# Minibinder design against a Fido domain-containing protein from Candidatus Paceibacterota

Target sequence: MSGLIFLSLEEIIVIHEKMVGVGGGSTGICDITLLHAAIERPKASFAKRALYPTIWLQAAALMQSLVKNHPFIDGNKRTAFFGSMRFLSRNGWLLTATNAAVVTFVLEVETKNLEVTEIAAWLKKNCKLTKNNHPSSPI

Starting binder sequence: DPDEFTDESRDLAWYAFLDYFEKLRDQNGVDDPFGKRDAENFGQAQRVYVDIIETGSVAALRALLARIAA

Backbone model:
């Protein structure tokens, strides 16, 4: 078993609501099908082989899909970043990038059309394993 | 046991982090989504969150919750 904890639709919607709160733009979903597709992409497989076999590729697939699918009216980039941050956090990895690096990177995902592998590399470089390593049993 | 840092504490810390980020945005304003001021709000909230998770400190989590409530 991979043991990874994936985010639910409900958790992504909660994150989105927080990201468009004070001064953050309009709430609402433009396309629920595109939202669901983004959330499910990290789990995608073909012929029983995972298309995104590492946590880094899985987090990157989530981020890229939320940015590019644009499933919300506003806050897609913020939701993509915080969603991937939450996914990594639930699986024992903490983002440690500087404020400026985060802002630059999230904008670049869209403006430079970054590949999943490029996003995964950035995430891996900018995360560290949680020192308080009690296994949250992957359930 | 209210003094043990559990999986529920980790989840609460995450949502406290989101609430604290929102509170900082309300207090300091935002100039633009992912603008300079918003990045500062994020960094401030994130450092508190990372500290709570790395230390496993129930006391730090309670302090954050109290700060949000004020």
């Amino acid at each position: 078993m991979s043991g990874l904890i994936f985010l639910s639709l409900e958790e992504i919607i909660v994150i989105h609501e927080k990201m468009v709160g004070v001064g953050g733009g309009s709430t609402g979903i433009c396309d629920i099908t595109l939202l669901h597709a983004a959330i499910e992409r990290p789990k995608a497989s073909f012929a029983k082989r995972a298309l995104y076999p590492t946590i880094w590729l899985q987090a990157a697939a989530l981020m890229q899909s939320l940015v590019k699918n644009h499933p919300f009216i506003d806050g897609n980039k913020r939701t993509a970043f915080f969603g991937s941050m939450r996914f990594l956090s639930r699986n024992g990895w903490l983002l440690t990038a500087t404020n400026a690096a985060v802002v630059t990177f999230v904008l670049e995902v869209e403006t430079k059309n970054l590949e999943v592998t490029e996003i995964a590399a950035w995430l891996k470089k900018n995360c560290k394993l949680t020192k308080n390593n009690h296994p949250s049993s992957p359930i | 046991d209210p003094d043990e840092f559990t999986d529920e504490s980790r989840d609460l810390a995450w949502y406290a982090f989101l609430d604290y980020f929102e509170k900082l945005r309300d207090q300091n304003g935002v100039d633009d989504p992912f603008g300079k001021r918003d990045a500062e709000n994020f960094g401030q909230a994130q450092r508190v969150y990372v500290d709570i998770i790395e230390t496993g400190s129930v006391a730090a989590l309670r302090a954050l919750l109290a700060r949000i409530a004020a």

All structures and effects described here were predicted by computation, and none was tested experimentally.

## 1. Asp38→Glu

Asp38, in the binder's second helix, had no stable target contact. The predicted effect of Asp38→Glu was favorable for binding, and the mutant became the parent sequence. Glu38 also lacked a stable partner, leaving the gain without a direct explanation, although binder Arg25 acquired a hydrogen bond to the backbone of target Lys18.

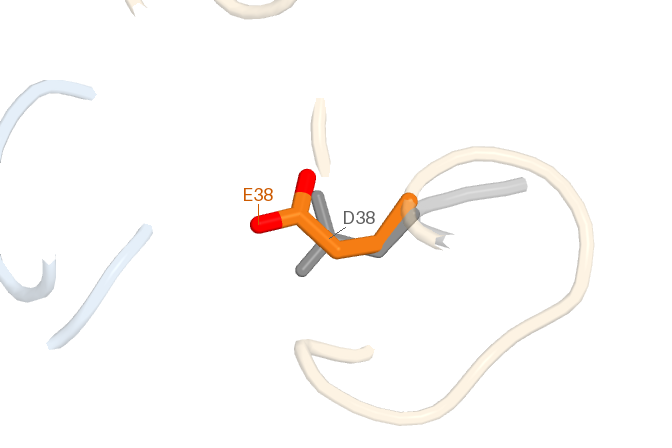
Asp38→Glu has no target residue near enough to draw; close-ups show old side chains in gray, new ones in orange and target residues in blue. Only one of the repeated predictions is pictured each time, with dashes for its possible hydrogen bonds; a bond that most other predictions lack is treated as absent in the text.

## 2. Asp11→Ala/Trp14→Tyr/Gly43→Arg

In the first helix, Asp11 formed a salt bridge with target Arg86, and Trp14 lay against target Ile15, Met85 and Arg86. Gly43, in the second, grazed target Asn99. The combination was predicted to weaken binding greatly and was discarded. No reliable complex emerged. Losing the charge pair or shrinking the ring could have contributed, but neither was tested alone.

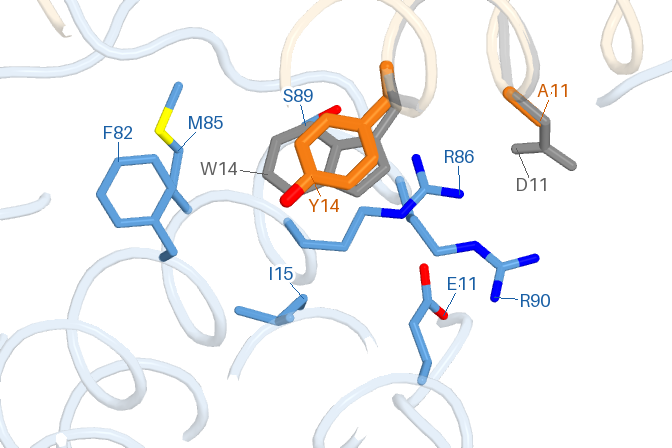
Trp14→Tyr and Asp11→Ala, overlaid on the parent's pose, with target Ile15, Met85 and Arg86.

## 3. Asp7→Glu/Trp14→Phe/Gln46→Tyr

Asp7, in the first helix, had no lasting partner, Trp14 covered target Ile15, Met85 and Arg86, and second-helix Gln46 hydrogen-bonded to the backbone of target Leu95. In the model, these mutations seemed to leave complex formation about the same, so the parent stayed. Phe14 retained Met85 and Arg86, while Tyr46 kept the hydrogen bond and leaned on Met85 and Leu95. Gains and losses may have cancelled.

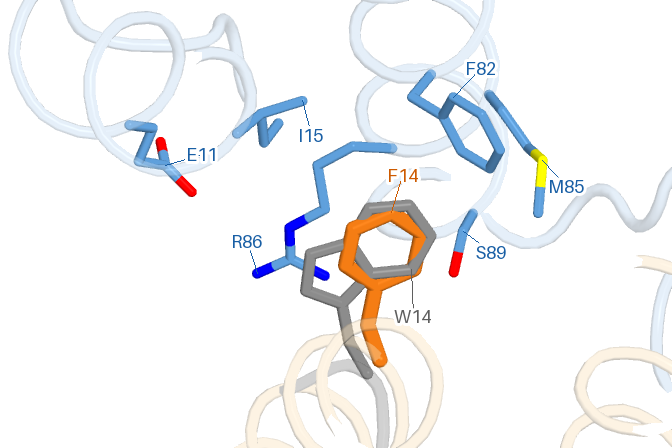
Trp14→Phe with target Ile15, Met85 and Arg86.

## 4. Tyr15→Phe/Glu22→Arg/Gln46→Asn

On the first helix, Tyr15 hydrogen-bonded to target Glu11, and Glu22 formed a salt bridge with target Lys18. Gln46 bonded to the target's Leu95 backbone. This mutant's affinity was estimated to be higher than the parent's, and all three mutations were carried forward.

Phe15 lost the hydrogen bond, whereas the shorter Asn46 kept its own. Despite their like charges, Arg22 lay along Lys18 and bonded to its backbone, a contact binder Arg25 gave up. No mutation could be credited individually.

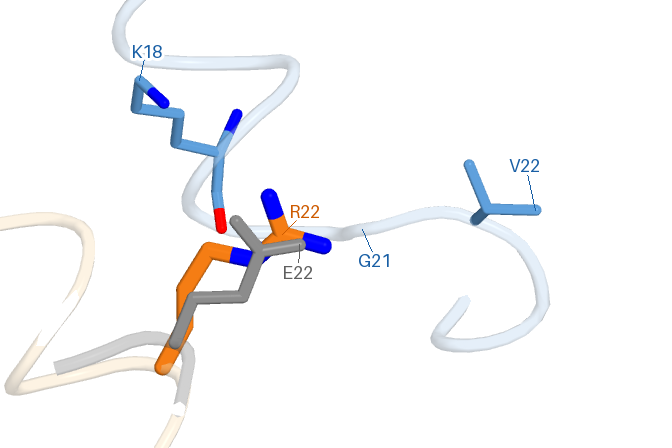
Glu22→Arg with target Lys18, Gly21 and Val22.

## 5. Asp26→Glu

Asp26, in the first helix, made no persistent target contact. As a result of Asp26→Glu, predicted affinity decreased, and the mutant was dropped. Glu26 reached target Val22, but binder Arg22 lost its backbone hydrogen bond. The new contact may have been a poor trade.

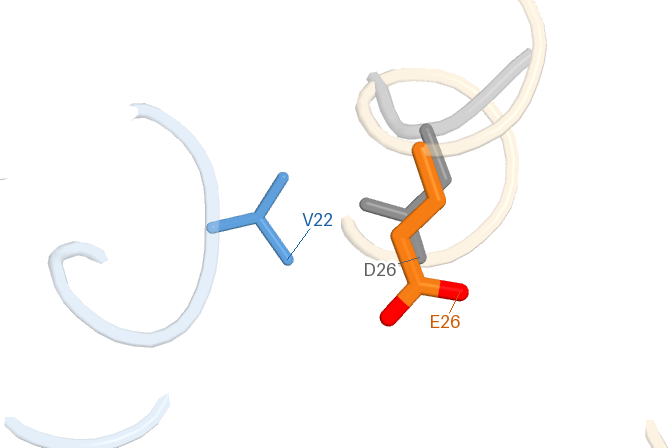
Asp26→Glu with target Val22.

## 6. Asn46→His

Asn46 hydrogen-bonded to the backbone of target Leu95. Swapped into the parent sequence, histidine impaired modelled binding and was not kept. It rested against Leu95 without the hydrogen bond, suggesting that the ring's polar atoms were less well placed than the amide's.

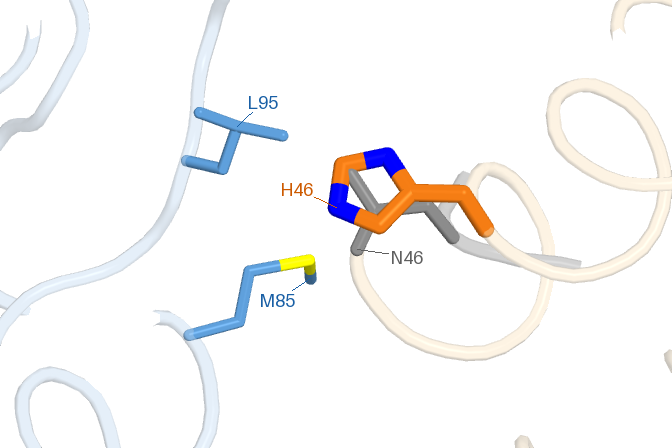
Asn46→His with target Met85 and Leu95.

## 7. Ala39→Pro

Ala39, in the second helix, sat against target Asn99 and Val103. The computed effect of Ala39→Pro was strongly unfavorable for binding, and alanine stayed. Pro39 made a backbone hydrogen bond to Asn99 but lost the close packing. Its rigid ring may have shifted this end of the helix.

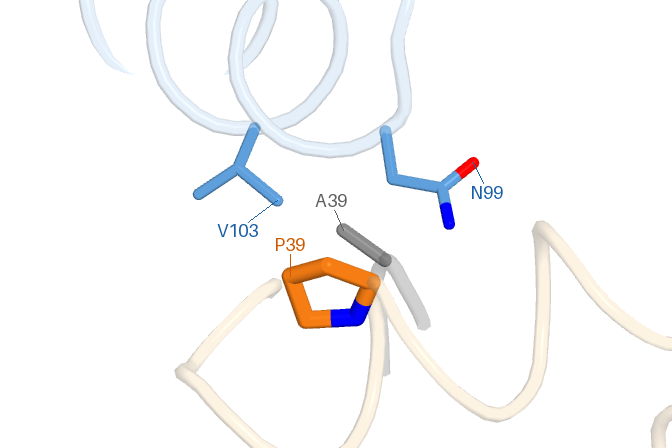
Ala39→Pro with target Asn99 and Val103.

## 8. Phe42→Tyr

Phe42, on the second helix, nestled among target Phe81, Phe82, Met85, Leu95 and Val102. Phe42→Tyr was predicted to weaken binding sharply and was rejected. The ring kept most of its neighbors but lost Leu95. Burying a hydroxyl in this nonpolar site probably cost hydrogen bonds to water without replacing them.

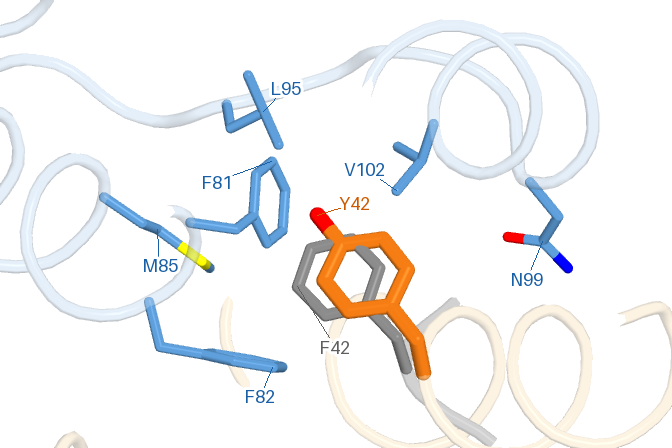
Phe42→Tyr with target Phe81, Phe82, Met85, Leu95 and Val102.

## 9. Arg10→Met/Phe17→Leu/Phe21→Ala

Along the first helix, Arg10 brushed target Asn132, Phe17 contacted target Phe82 and Met85, and Phe21 contacted target Met19 and Phe82. Relative to the parent, which was retained, the modelled mutations seemed to disfavor complex formation. Met10 reached target His134, but Leu17 had no stable contact and Ala21 hardly met Phe82. Thinner coverage of the hydrophobic surface was a plausible cause.

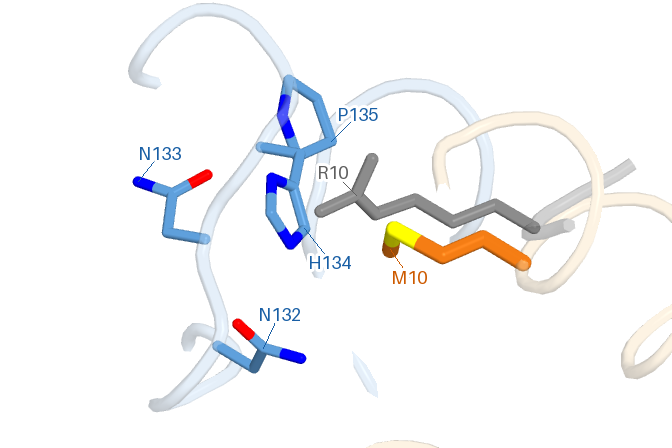
Arg10→Met with target Asn132, Asn133, His134 and Pro135.

## 10. Phe17→Arg/Arg22→Tyr/Glu38→Tyr

Phe17 covered target Phe82 and Met85, Arg22 bonded to the target's Lys18 backbone, and Glu38 formed a salt bridge with target Arg78 in this model of the parent. The mutant's affinity was estimated to be far lower, and it was set aside. Its placement on the target was uncertain. A charge facing the nonpolar patch could have hurt, as could the loss of either polar contact.

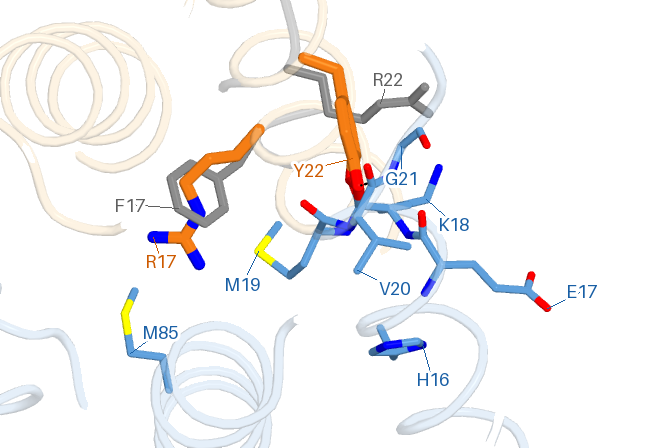
Arg22→Tyr and Phe17→Arg with target Lys18, Met19 and Met85.

## 11. Val50→Leu

Val50, in the second helix, touched target Leu94. With Val50→Leu, predicted affinity fell steeply, so valine remained. The model found no dependable binding arrangement, perhaps because the longer side chain did not fit against the target's strand.

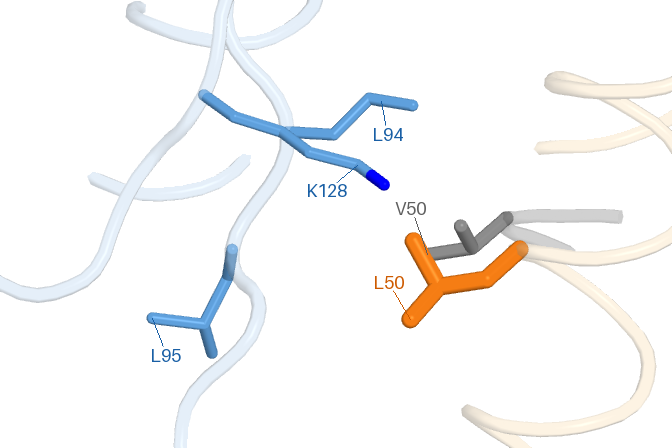
Val50→Leu with target Leu94, Leu95 and Lys128.

## 12. Asn46→Gln

Asn46 held the target's Leu95 backbone through a hydrogen bond. Restoring the original glutamine severely impaired modelled binding, and the parent was unchanged. The bond survived, but binder Arg22 lost its backbone bond and binder Phe34 left target Val102. This supported a role for Asn46 in mutant 4's gain. Size alone was no explanation, since mutant 3 had tolerated tyrosine in a different background.

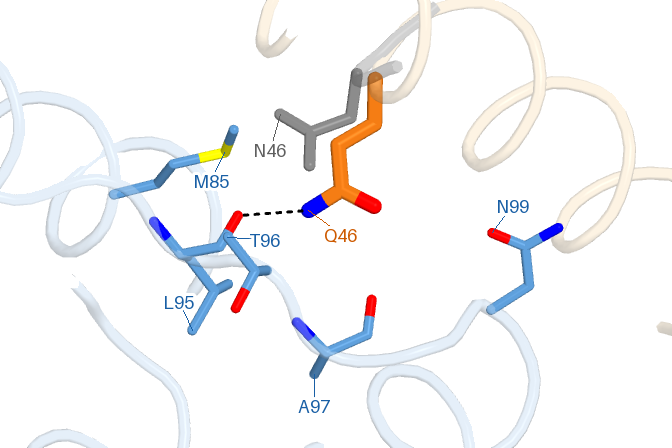
Asn46→Gln with target Met85, Leu95 and Ala97.

## 13. Asn46→Asp

The Asn46 amide could donate a hydrogen bond to the backbone of target Leu95. The predicted effect of Asn46→Asp was highly unfavorable for binding, and it was not adopted. No convincing complex was obtained. Aspartate is similar in shape but normally cannot donate, and its charge probably suited this site poorly.

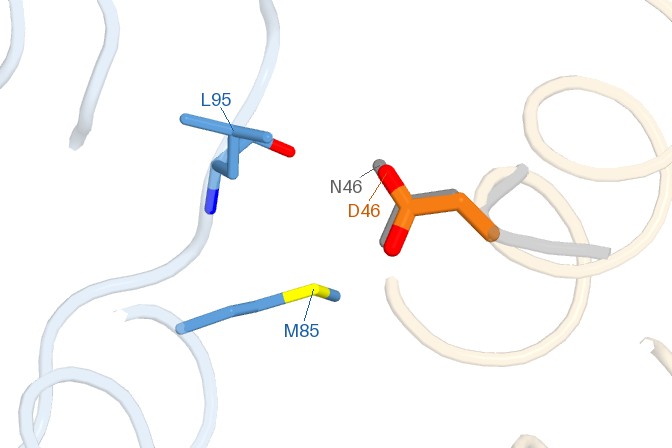
Asn46→Asp, overlaid on the parent's pose, with target Met85 and Leu95.

## 14. Leu65→Arg

Leu65, in the third helix, had no regular contact with the target. Leu65→Arg was predicted to strengthen binding, giving a new parent sequence. Arg65 did not engage the target either, although binder Glu54 gained contact with target Lys131. Any benefit was presumably indirect, and the contacts did not establish its cause.

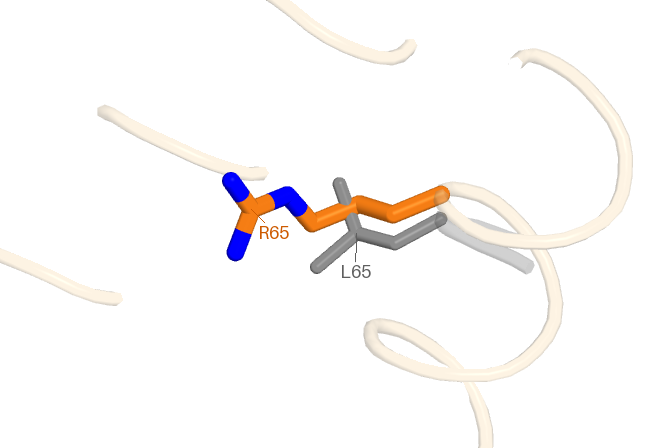
Leu65→Arg, with no target residue close enough to show.

## 15. Phe15→Tyr/Asn46→Leu/Glu54→Val

Phe15 skimmed target Val14, and Asn46 bonded to target Leu95. Second-helix Glu54 lay against target Leu94, formed a salt bridge with target Lys128 and bonded to the target's Lys131 backbone. The modelled mutations seemed to disfavor complex formation strongly and were dropped. Tyr15 regained its bond to target Glu11, but Leu46 and Val54 made only glancing contacts. Losing the polar links along the target's strands was a likely contributor.

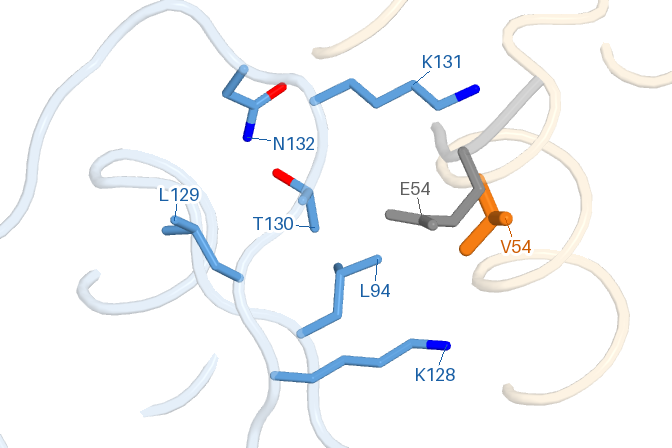
Glu54→Val with target Leu94, Lys128 and Lys131.

## 16. Gly56→Phe

Gly56, in the loop after the second helix, lightly touched target Asn132. The mutant's affinity was estimated to be much lower than the parent's, and glycine was kept. The complex could not be modelled with confidence. The turn may have needed glycine's backbone freedom or lacked room for a ring.

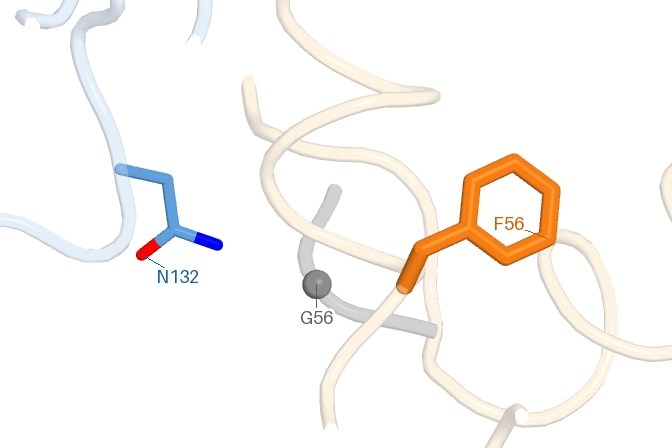
Gly56→Phe, overlaid on the parent's pose, with target Asn132.

## 17. Glu38→Leu

Glu38 made only marginal contact with target Arg78 in the current parent. As a result of Glu38→Leu, predicted affinity decreased greatly, and the mutation was rejected. Leu38 contacted target Val22, while binder Trp14 lost target Phe82. An acidic side chain may have complemented Arg78 even without a persistent salt bridge.

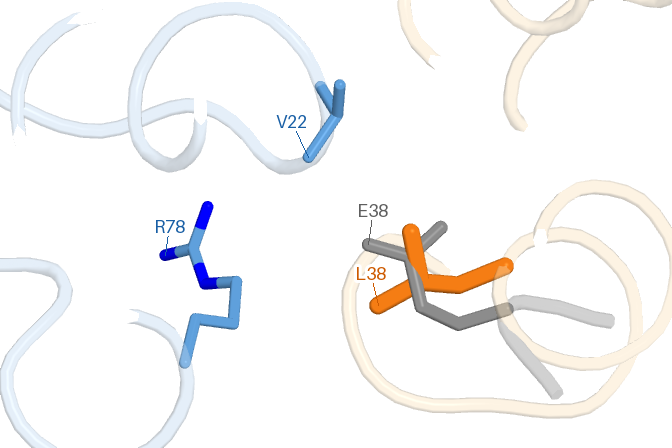
Glu38→Leu with target Val22 and Arg78.

## 18. Arg22→Phe

Arg22 ran alongside target Lys18 and bonded to its backbone. Swapped into the parent sequence, phenylalanine impaired predicted binding and was not retained. It touched target Lys18, Gly21 and Val22, and binder Arg25 took over the backbone bond. However, binder Trp14 and Leu18 lost target Phe82, suggesting a less favorable seating of the helix.

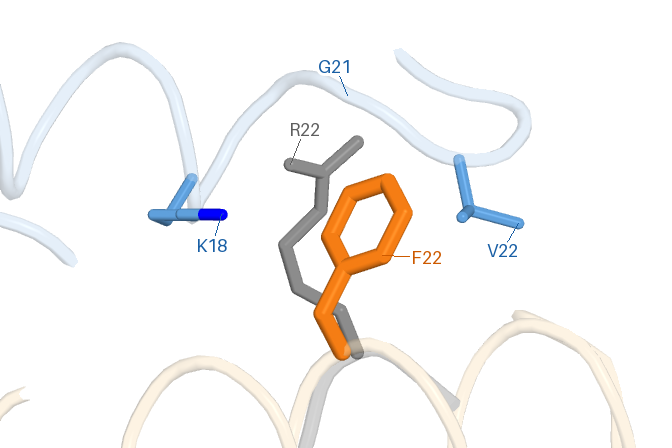
Arg22→Phe with target Lys18, Gly21 and Val22.

## Final design

Mutant 14 was the best overall, carrying Tyr15→Phe/Glu22→Arg/Asp38→Glu/Gln46→Asn/Leu65→Arg. Its interface was modelled confidently, and its predicted binding was far better than the starting design's.

Final binder sequence: DPDEFTDESRDLAWFAFLDYFRKLRDQNGVDDPFGKREAENFGQANRVYVDIIETGSVAALRALRARIAA

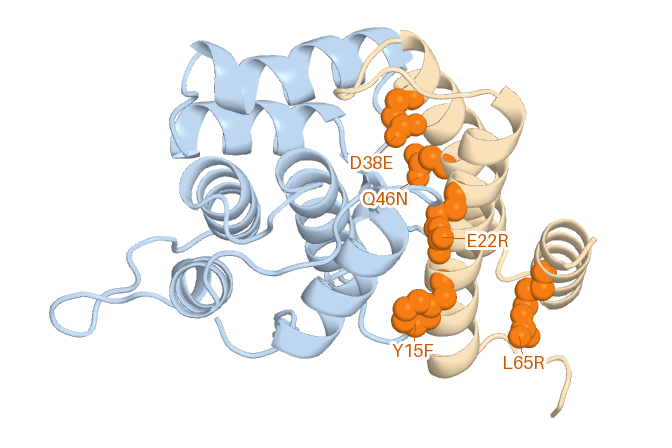
The final complex, with the target in pale blue, the binder in pale orange and side chains that differ from the start as orange spheres.

## What the predictions favored

The predictions favored aromatic and aliphatic coverage of the target surface around Phe82 and Met85, supplied by binder Trp14, Phe17, Leu18, Phe21, Phe42 and Tyr49. Binder Phe34 covered target Val102 and Val106, while binder Val50 and Ile53 met target Leu94.

Polar contacts bordered this core. Binder Asp11, Asp19 and Glu54 paired with target Arg86, Lys18 and Lys128, respectively, though none was mutated alone. Position 46 did best with a short, neutral amide facing the target's Leu95 backbone. Arginine was preferred to phenylalanine at 22 and to leucine at 65, and glutamate did best at 38.

The changes to avoid were a hydroxyl at 42, proline at 39, extra bulk at 50 or 56, a longer acid at 26, and histidine, glutamine or aspartate at 46. Replacing the rings at 17 and 21 also fared poorly, though only combinations were tried.